The target was a methyltransferase from Nonomuraea, possibly just one domain of the protein. Its binding site was a largely hydrophobic helical patch with flanking loops, and the binder was a helical miniprotein of 86 residues. Nothing here comes from a binding experiment: the structures and the outcomes were all computed.

Target sequence: MLDPERSAFRKAVHLSLRGFDNRCKLHARARSPLAGRIDLVGGDFLEEVPTGDLDLLKWILHDWDDEQAVRILATCRRAAAPGARLLVVETLLPEPWAPSPVHLSDLAMLVLLGGRERTRSQYGDRLRAGGWELEEVTPTSGRYGIMQAVARP

Starting binder sequence: FFRRLLERYGRFRERTSPEEIKRRAYNAAKELYDRLREAIENDPNPSPEARELLELIREFLEEIERSPDVIRAIFDFMRRFYRLLQ

Co-folded model of the target and the binder:
């Protein structure tokens, strides 16, 4: 589903890195004035995204069923530079299955928006289908996982 | 949470029939019910909250089939579900 409050465009934050280990440099630059370093580009991520070395999808994929989620991932893959990475930040269903408030969010996504919450393994499957290989999941203090994937050949 | 869903639901509602929403809600709630029941059965000392939640889901499955206002039934269920997890 599109978010019409955002000028009828679907957006992903796109950050291009020039092949440096930039953890310290990125921290310093992120704290510096950002004017001129972030381009806001309207578009439809079901159709096309800007070319780049790093994509970030935060709380996007859970709005979409599996077919459309894979289509978004494939669109990002087509625009990916060699060696590009993708970060997916989402709430994860427990694996193995356990009671969790995330099941309520899953029901809400499915019923009201046509989307899903997913387990780590399910996100791995969607990523692979979209041309990405899941390399690492970094847990957070909440129920989020930061999933780092690389473009498959 | 519910306010954001209502805003987003408005756009979704134009494209999805009440019967389809009912079917999705029923199927999702049934899967959740079956999974929770299995978890309770495998737990030697299940909490009273888990049993209360199972009963709430069971009631929703019965209610959604009869409800003249599927969306209200869904939101009422979600509200009660959320409160039990507090």

In the starting model, the binder's first, second and fourth helices gathered around the target's Leu104, Leu107, Ala108, Val111, Leu112 and Leu113. The second helix also reached the target's Trp97, while the first formed a salt bridge with its Asp63. Each design below carried one binder mutation and was compared with the best design so far, initially the starting sequence.

The first mutation was Arg8Asn. The binder's Arg8 had supplied the salt bridge to Asp63 and rested against the target's Leu113. Predicted binding was essentially unchanged. Asn8 kept the Leu113 contact, and the binder's Arg4 took over the salt bridge, which may have covered for the missing charge.

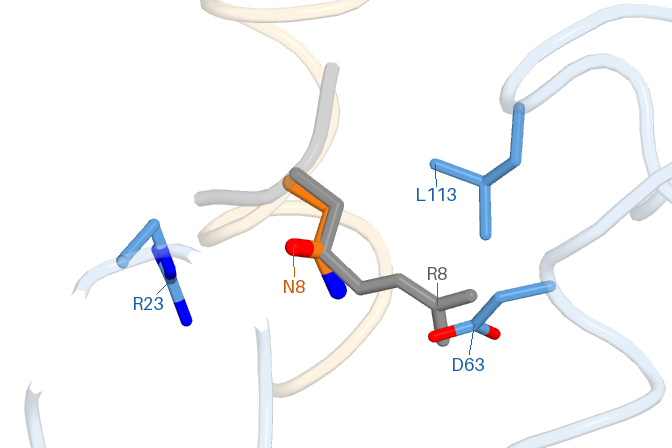
Arg8Asn near the target's Arg23, Asp63 and Leu113, with the old binder overlaid on the new pose and the old side chain gray, the new one orange and target residues blue. Only one of the repeated predictions is pictured each time, with dashes for its possible hydrogen bonds; the discussion ignores those that don't recur across predictions.

Ala39Leu enlarged a second-helix residue that touched the target's Trp97. This design was predicted to bind about as well as the start. Leucine reached the target's Pro99 too, but the binder shifted and its Ala25 lost contact with Val111, so gains and losses may have cancelled.

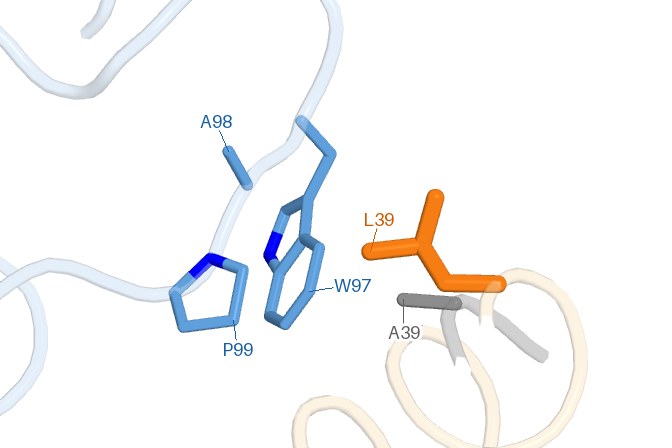
Ala39Leu beside the target's Trp97, Ala98 and Pro99.

In the fourth helix, Tyr82Thr replaced a ring that lay against the target's Leu104. The predicted effect was neutral. Threonine only grazed Leu104, suggesting that the ring added little at a leucine also covered by the binder's Met78 and Phe81.

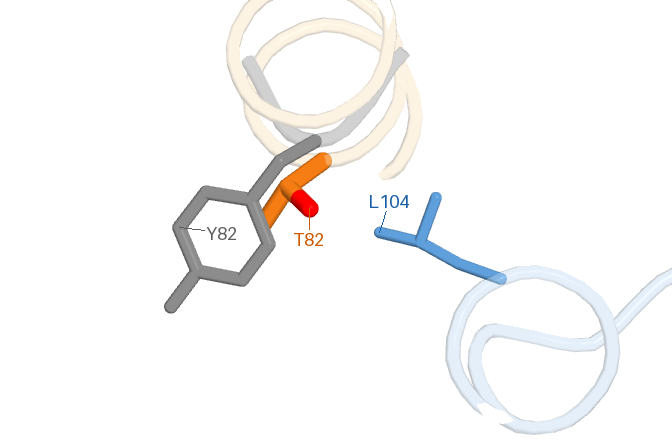
Tyr82Thr next to the target's Leu104.

Phe12Ala removed a first-helix ring in contact with the target's Leu112, Leu113 and Gly114. Binding was predicted to stay much the same. Alanine hardly reached the two leucines, but the binder's Arg24 gained a hydrogen bond to the backbone of the target's Leu110, possibly offsetting the lost packing.

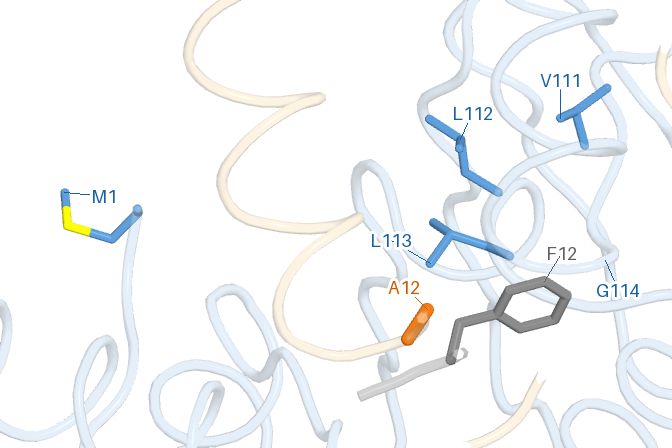
Phe12Ala with the target's Val111, Leu112, Leu113 and Gly114.

Next came Ala29Gln, at a second-helix position that only brushed the target's Leu107. It made no appreciable difference to predicted binding. The binder moved and traded some contacts, but glutamine had just as little contact with Leu107, so its extra length apparently found no use.

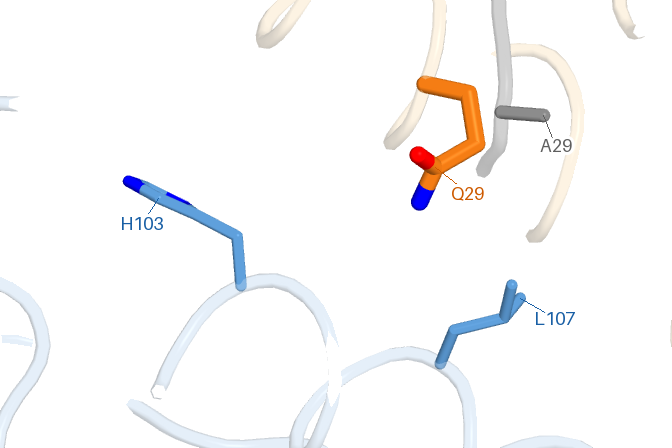
Ala29Gln near the target's His103 and Leu107.

Arg35Leu changed another second-helix residue, an arginine lying against the target's Trp97. The design was predicted to bind more weakly. Its model gave no reliable placement for the binder, so new contacts could not be read. Arginine's long chain and flat, charged tip often suit a tryptophan ring, and leucine may have been a poor substitute.

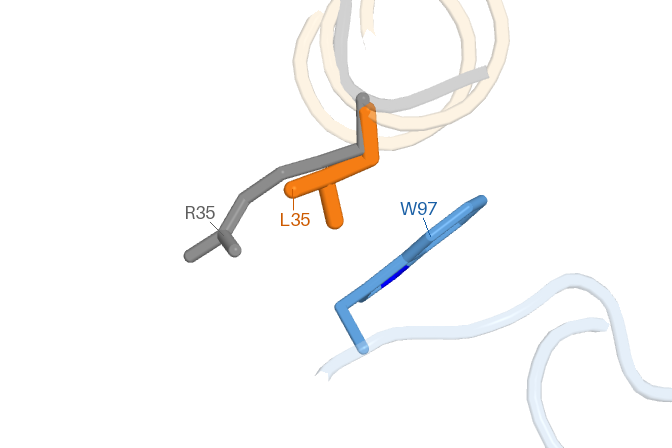
Arg35Leu beside the target's Trp97, with the variant overlaid on the earlier design's pose.

Arg8Leu put a hydrophobic side chain in place of the arginine that met the target's Asp63 and Leu113. Predicted binding held steady. Leu8 made only a glancing contact with the target's Met109, while the binder's Phe1 picked up Leu104. No replacement salt bridge appeared, which suggested that the charge pair was dispensable.

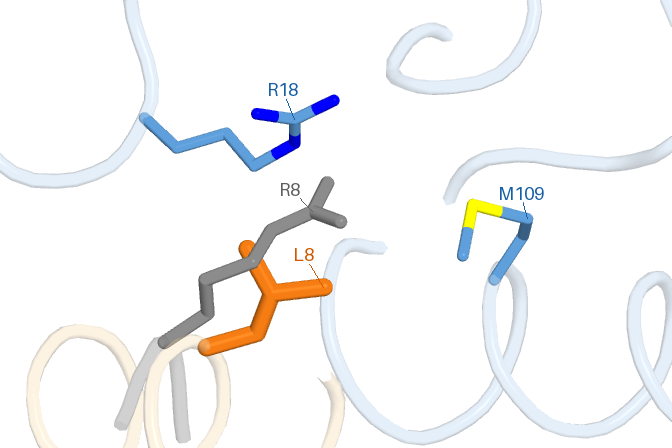
Arg8Leu near the target's Arg18 and Met109, with the old binder overlaid on the new pose.

Arg8Lys kept the positive charge at the same position facing Asp63 and Leu113. It was predicted neither to boost nor to diminish binding. Lysine preserved both the salt bridge and the packing, and the binder's Arg4 touched the target's Trp59. With asparagine, leucine and lysine all tolerated, position 8 looked permissive.

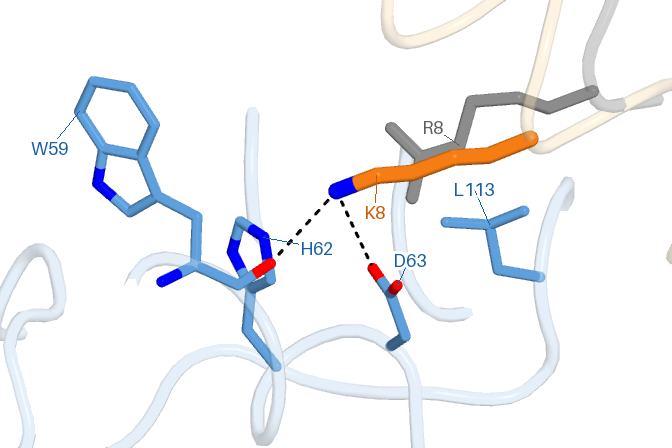
Arg8Lys among the target's Trp59, His62, Asp63 and Leu113.

Ala39Tyr placed an aromatic ring where alanine had touched only the target's Trp97. This design was predicted to bind more tightly, and it became the best design so far. Tyr39 spread across Trp97, Ala98 and Pro99, and the binder's Arg24 hydrogen-bonded to the Leu110 backbone. Since leucine had brought no benefit here, the broad, flat ring probably suited this loop better than aliphatic bulk did. Aromatic rings often stack well against tryptophan and proline.

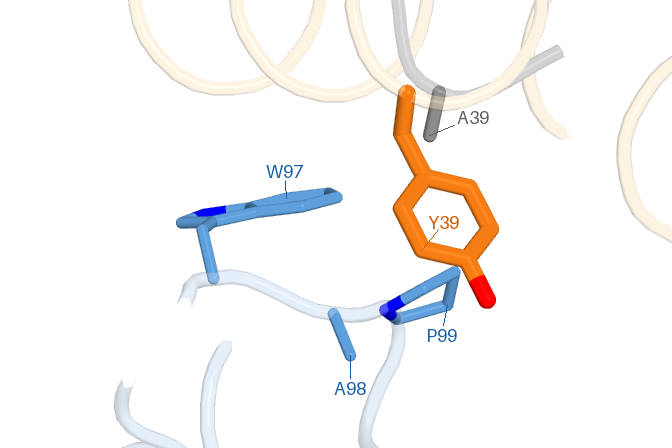
Ala39Tyr with the target's Trp97, Ala98 and Pro99.

With Tyr39 carried forward, Phe75Ile replaced a fourth-helix ring that sat against the target's Leu112. The prediction showed no real change in binding. Ile75 made no lasting contact with the target, so the ring seemed expendable, perhaps because the first helix also covered Leu112.

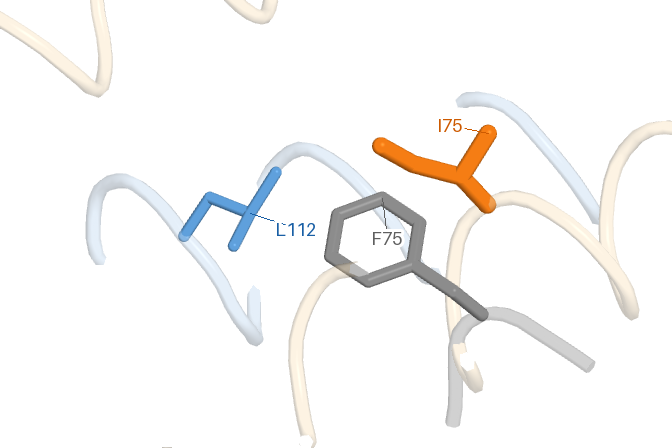
Phe75Ile near the target's Leu112.

Arg35Leu was then tested alongside Tyr39, again replacing the arginine against Trp97. The predicted effect was negative. Leucine still touched Trp97, but the binder lost the contact between its Leu5 and Leu113, as well as the hydrogen bond from Arg24 to Leu110. Merely touching the tryptophan was apparently not enough, and arginine may have helped to seat the whole binder.

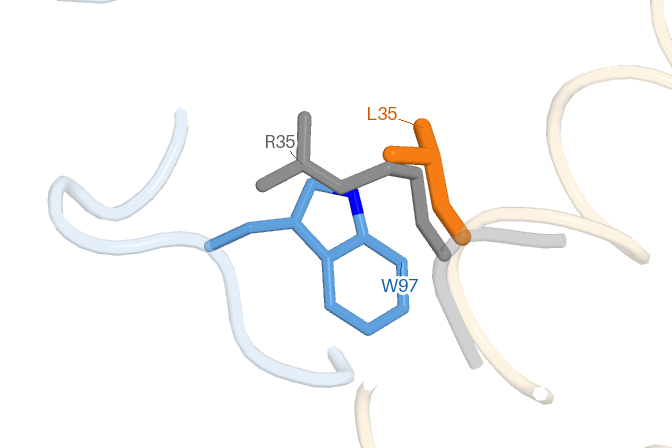
Arg35Leu against the target's Trp97.

Tyr82Lys exchanged the ring on the target's Leu104 for a flexible, charged side chain. Predicted affinity stayed about level. Lysine scarcely met Leu104, and elsewhere the binder's Arg11 gained a hydrogen bond to the backbone of the target's Phe20 while Leu5 left Ala108. Like threonine, lysine suggested that position 82 contributed little.

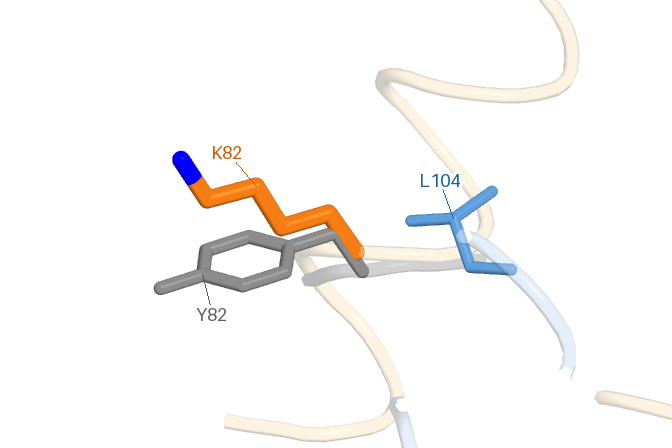
Tyr82Lys next to the target's Leu104.

Ala28Gly removed a methyl group from the second helix, where it had pressed on the target's Leu107. The design was predicted to bind far more tightly and became the best design so far. Gly28 itself only skimmed Leu107 and Leu110, but the binder shifted. Its Arg24 now lay against Leu110 and hydrogen-bonded to the Val111 backbone, and its Phe77 met Leu107, although Leu5, Ala25 and Phe75 each lost a contact. Glycine usually costs a helix some stability, so a plausible explanation is that even one methyl group had kept the two surfaces from settling together.

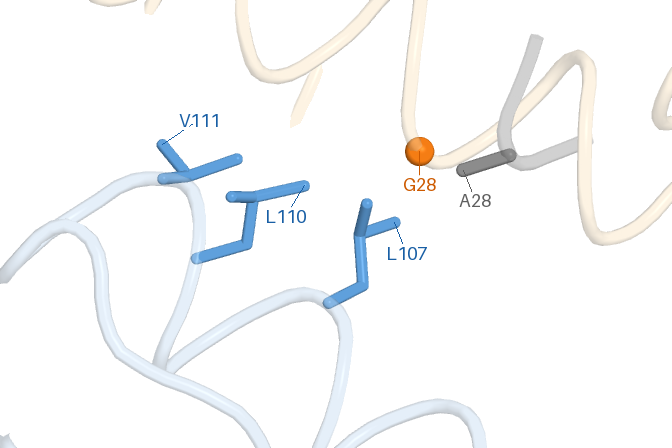
Ala28Gly facing the target's Leu107, Leu110 and Val111.

On the binder carrying Gly28 and Tyr39, Thr16Leu altered a loop residue that had only faint contact with the target's Leu112. It was predicted to leave binding about where it was. Leucine brushed both Val111 and Leu112, probably too lightly for its hydrophobic surface to matter.

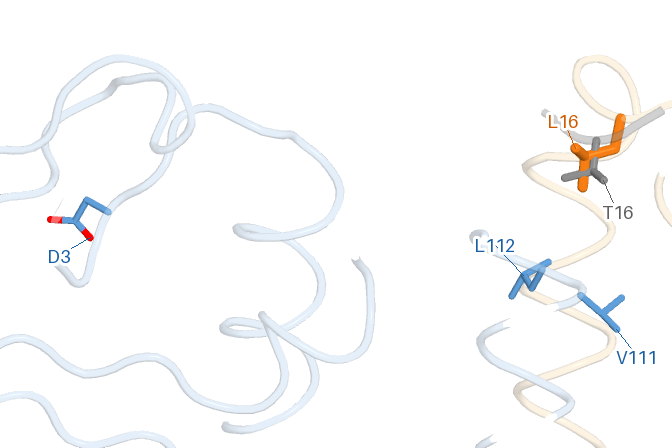
Thr16Leu near the target's Asp3, Val111 and Leu112.

Ile74Met changed a fourth-helix residue that by then only just reached the target's Val111. The mutation was predicted to boost binding, making this the best design so far. Met74 nestled among Leu107, Ala108, Val111 and Leu112. The pose adjusted, bringing the binder's Leu5 onto Met109, Ile21 onto Val111 and Ile71 onto Leu112, while Met78 left Leu107. Isoleucine branches right next to the backbone, and a side chain with its bulk farther out probably fitted this hydrophobic patch better.

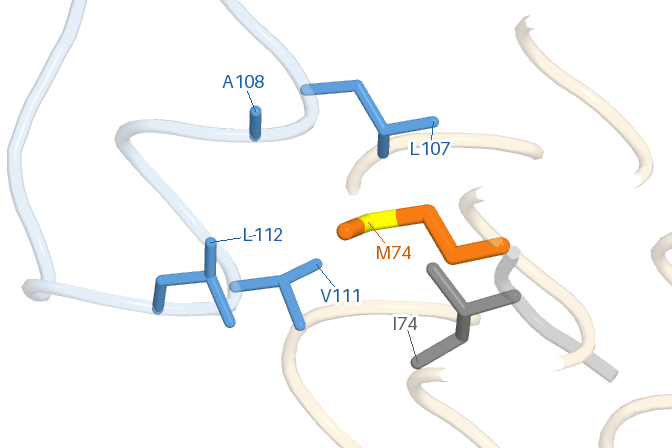
Ile74Met among the target's Leu107, Ala108, Val111 and Leu112.

With Met74 retained as well, Ala25Arg introduced a long, charged residue where alanine lightly touched the target's Leu107 and Val111. This design was predicted to bind far more weakly. Arg25 formed hydrogen bonds to the backbone of Leu110 and Val111, but the binder adopted a different pose. Position 25 lies one helical turn from Gly28, and there was likely no room for arginine in the close-fitting arrangement.

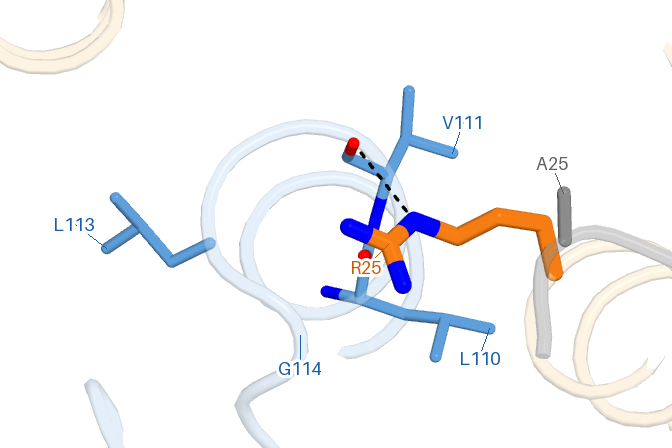
Ala25Arg near the target's Leu110, Val111, Leu113 and Gly114, with the old binder overlaid on the new pose.

Met74Leu replaced the methionine that contacted the target's Leu107, Ala108, Val111 and Leu112. The predicted effect was negligible, and methionine stayed. Leucine kept only Leu107 and Val111, while the binder's Ala25 regained Val111. Touching all four residues was apparently unnecessary, and leucine shares methionine's lack of a branch next to the backbone.

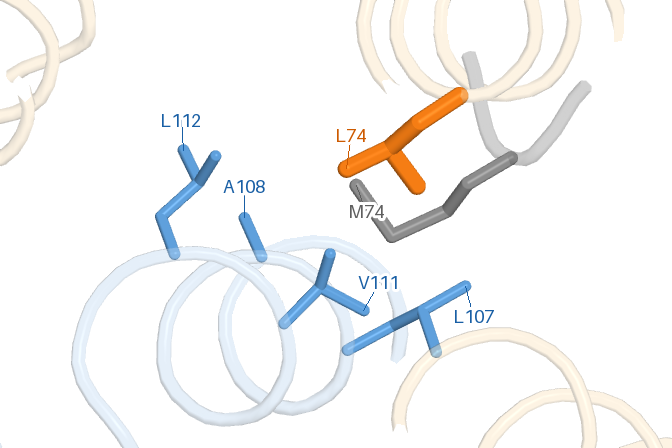
Met74Leu with the target's Leu107, Ala108, Val111 and Leu112.

One turn along the fourth helix, Met78Trp replaced a side chain lying on the target's Leu104 and Ala108. It was predicted to diminish binding sharply. Tryptophan touched Ser105 and Ala108 but gave up Leu104. Despite a few new contacts elsewhere, the binder lost both the Ile21 packing and the Arg24 hydrogen bond at Val111. The large, rigid ring may have propped the two surfaces apart.

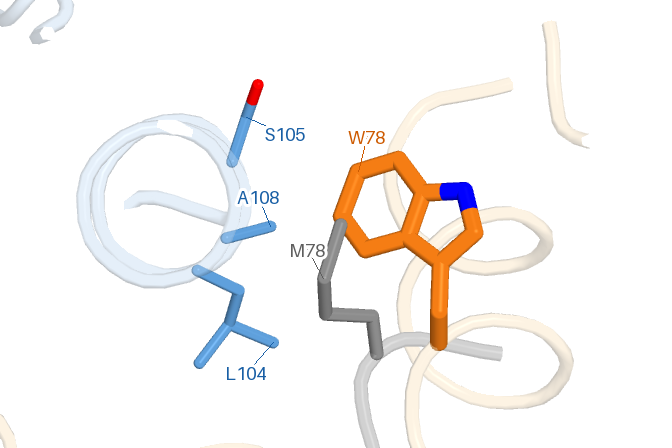
Met78Trp beside the target's Leu104, Ser105 and Ala108.

Ile21Val trimmed one carbon from a second-helix residue resting on the target's Val111. Predicted binding was comparable, and isoleucine was kept. Valine made only marginal contact with Val111, and the binder's Arg8 lost touch with Phe20, so neither contact seemed to contribute much.

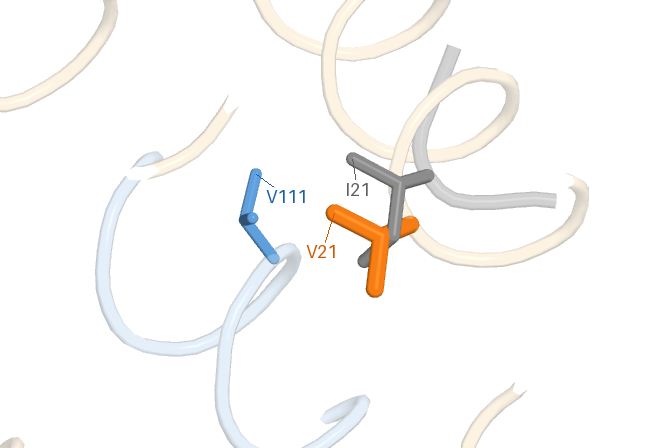
Ile21Val next to the target's Val111.

The best design overall combined Ala28Gly, Ala39Tyr and Ile74Met. It was predicted to bind far more tightly than the start, and its interface was modelled with confidence.

Final binder sequence: FFRRLLERYGRFRERTSPEEIKRRAYNGAKELYDRLREYIENDPNPSPEARELLELIREFLEEIERSPDVIRAMFDFMRRFYRLLQ

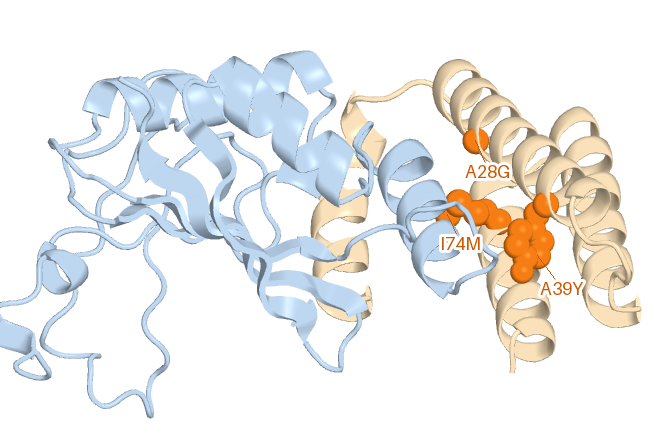
The final complex, with the target pale blue, the binder pale orange and the side chains that differ from the start shown as orange spheres.

Taken together, the predictions favored a close fit around the target's helical patch from Leu104 to Leu113. The binder's second helix did best with small residues facing Leu107 and Val111: glycine at 28 and alanine at 25, with Arg24 reaching the target's backbone nearby. On the fourth helix, they favored methionine or leucine at 74 and the flexible methionine at 78. At the target's loop from Trp97 to Pro99, they favored tyrosine at binder position 39 and arginine at 35.

The substitutions tried at binder positions 8, 12, 16, 21, 29, 75 and 82 each had little predicted effect, even when they removed a salt bridge or an aromatic contact, though they were never combined. The changes to avoid, according to the predictions, were leucine in place of Arg35 and bulky residues in the close-fitting center, such as arginine at 25 or tryptophan at 78.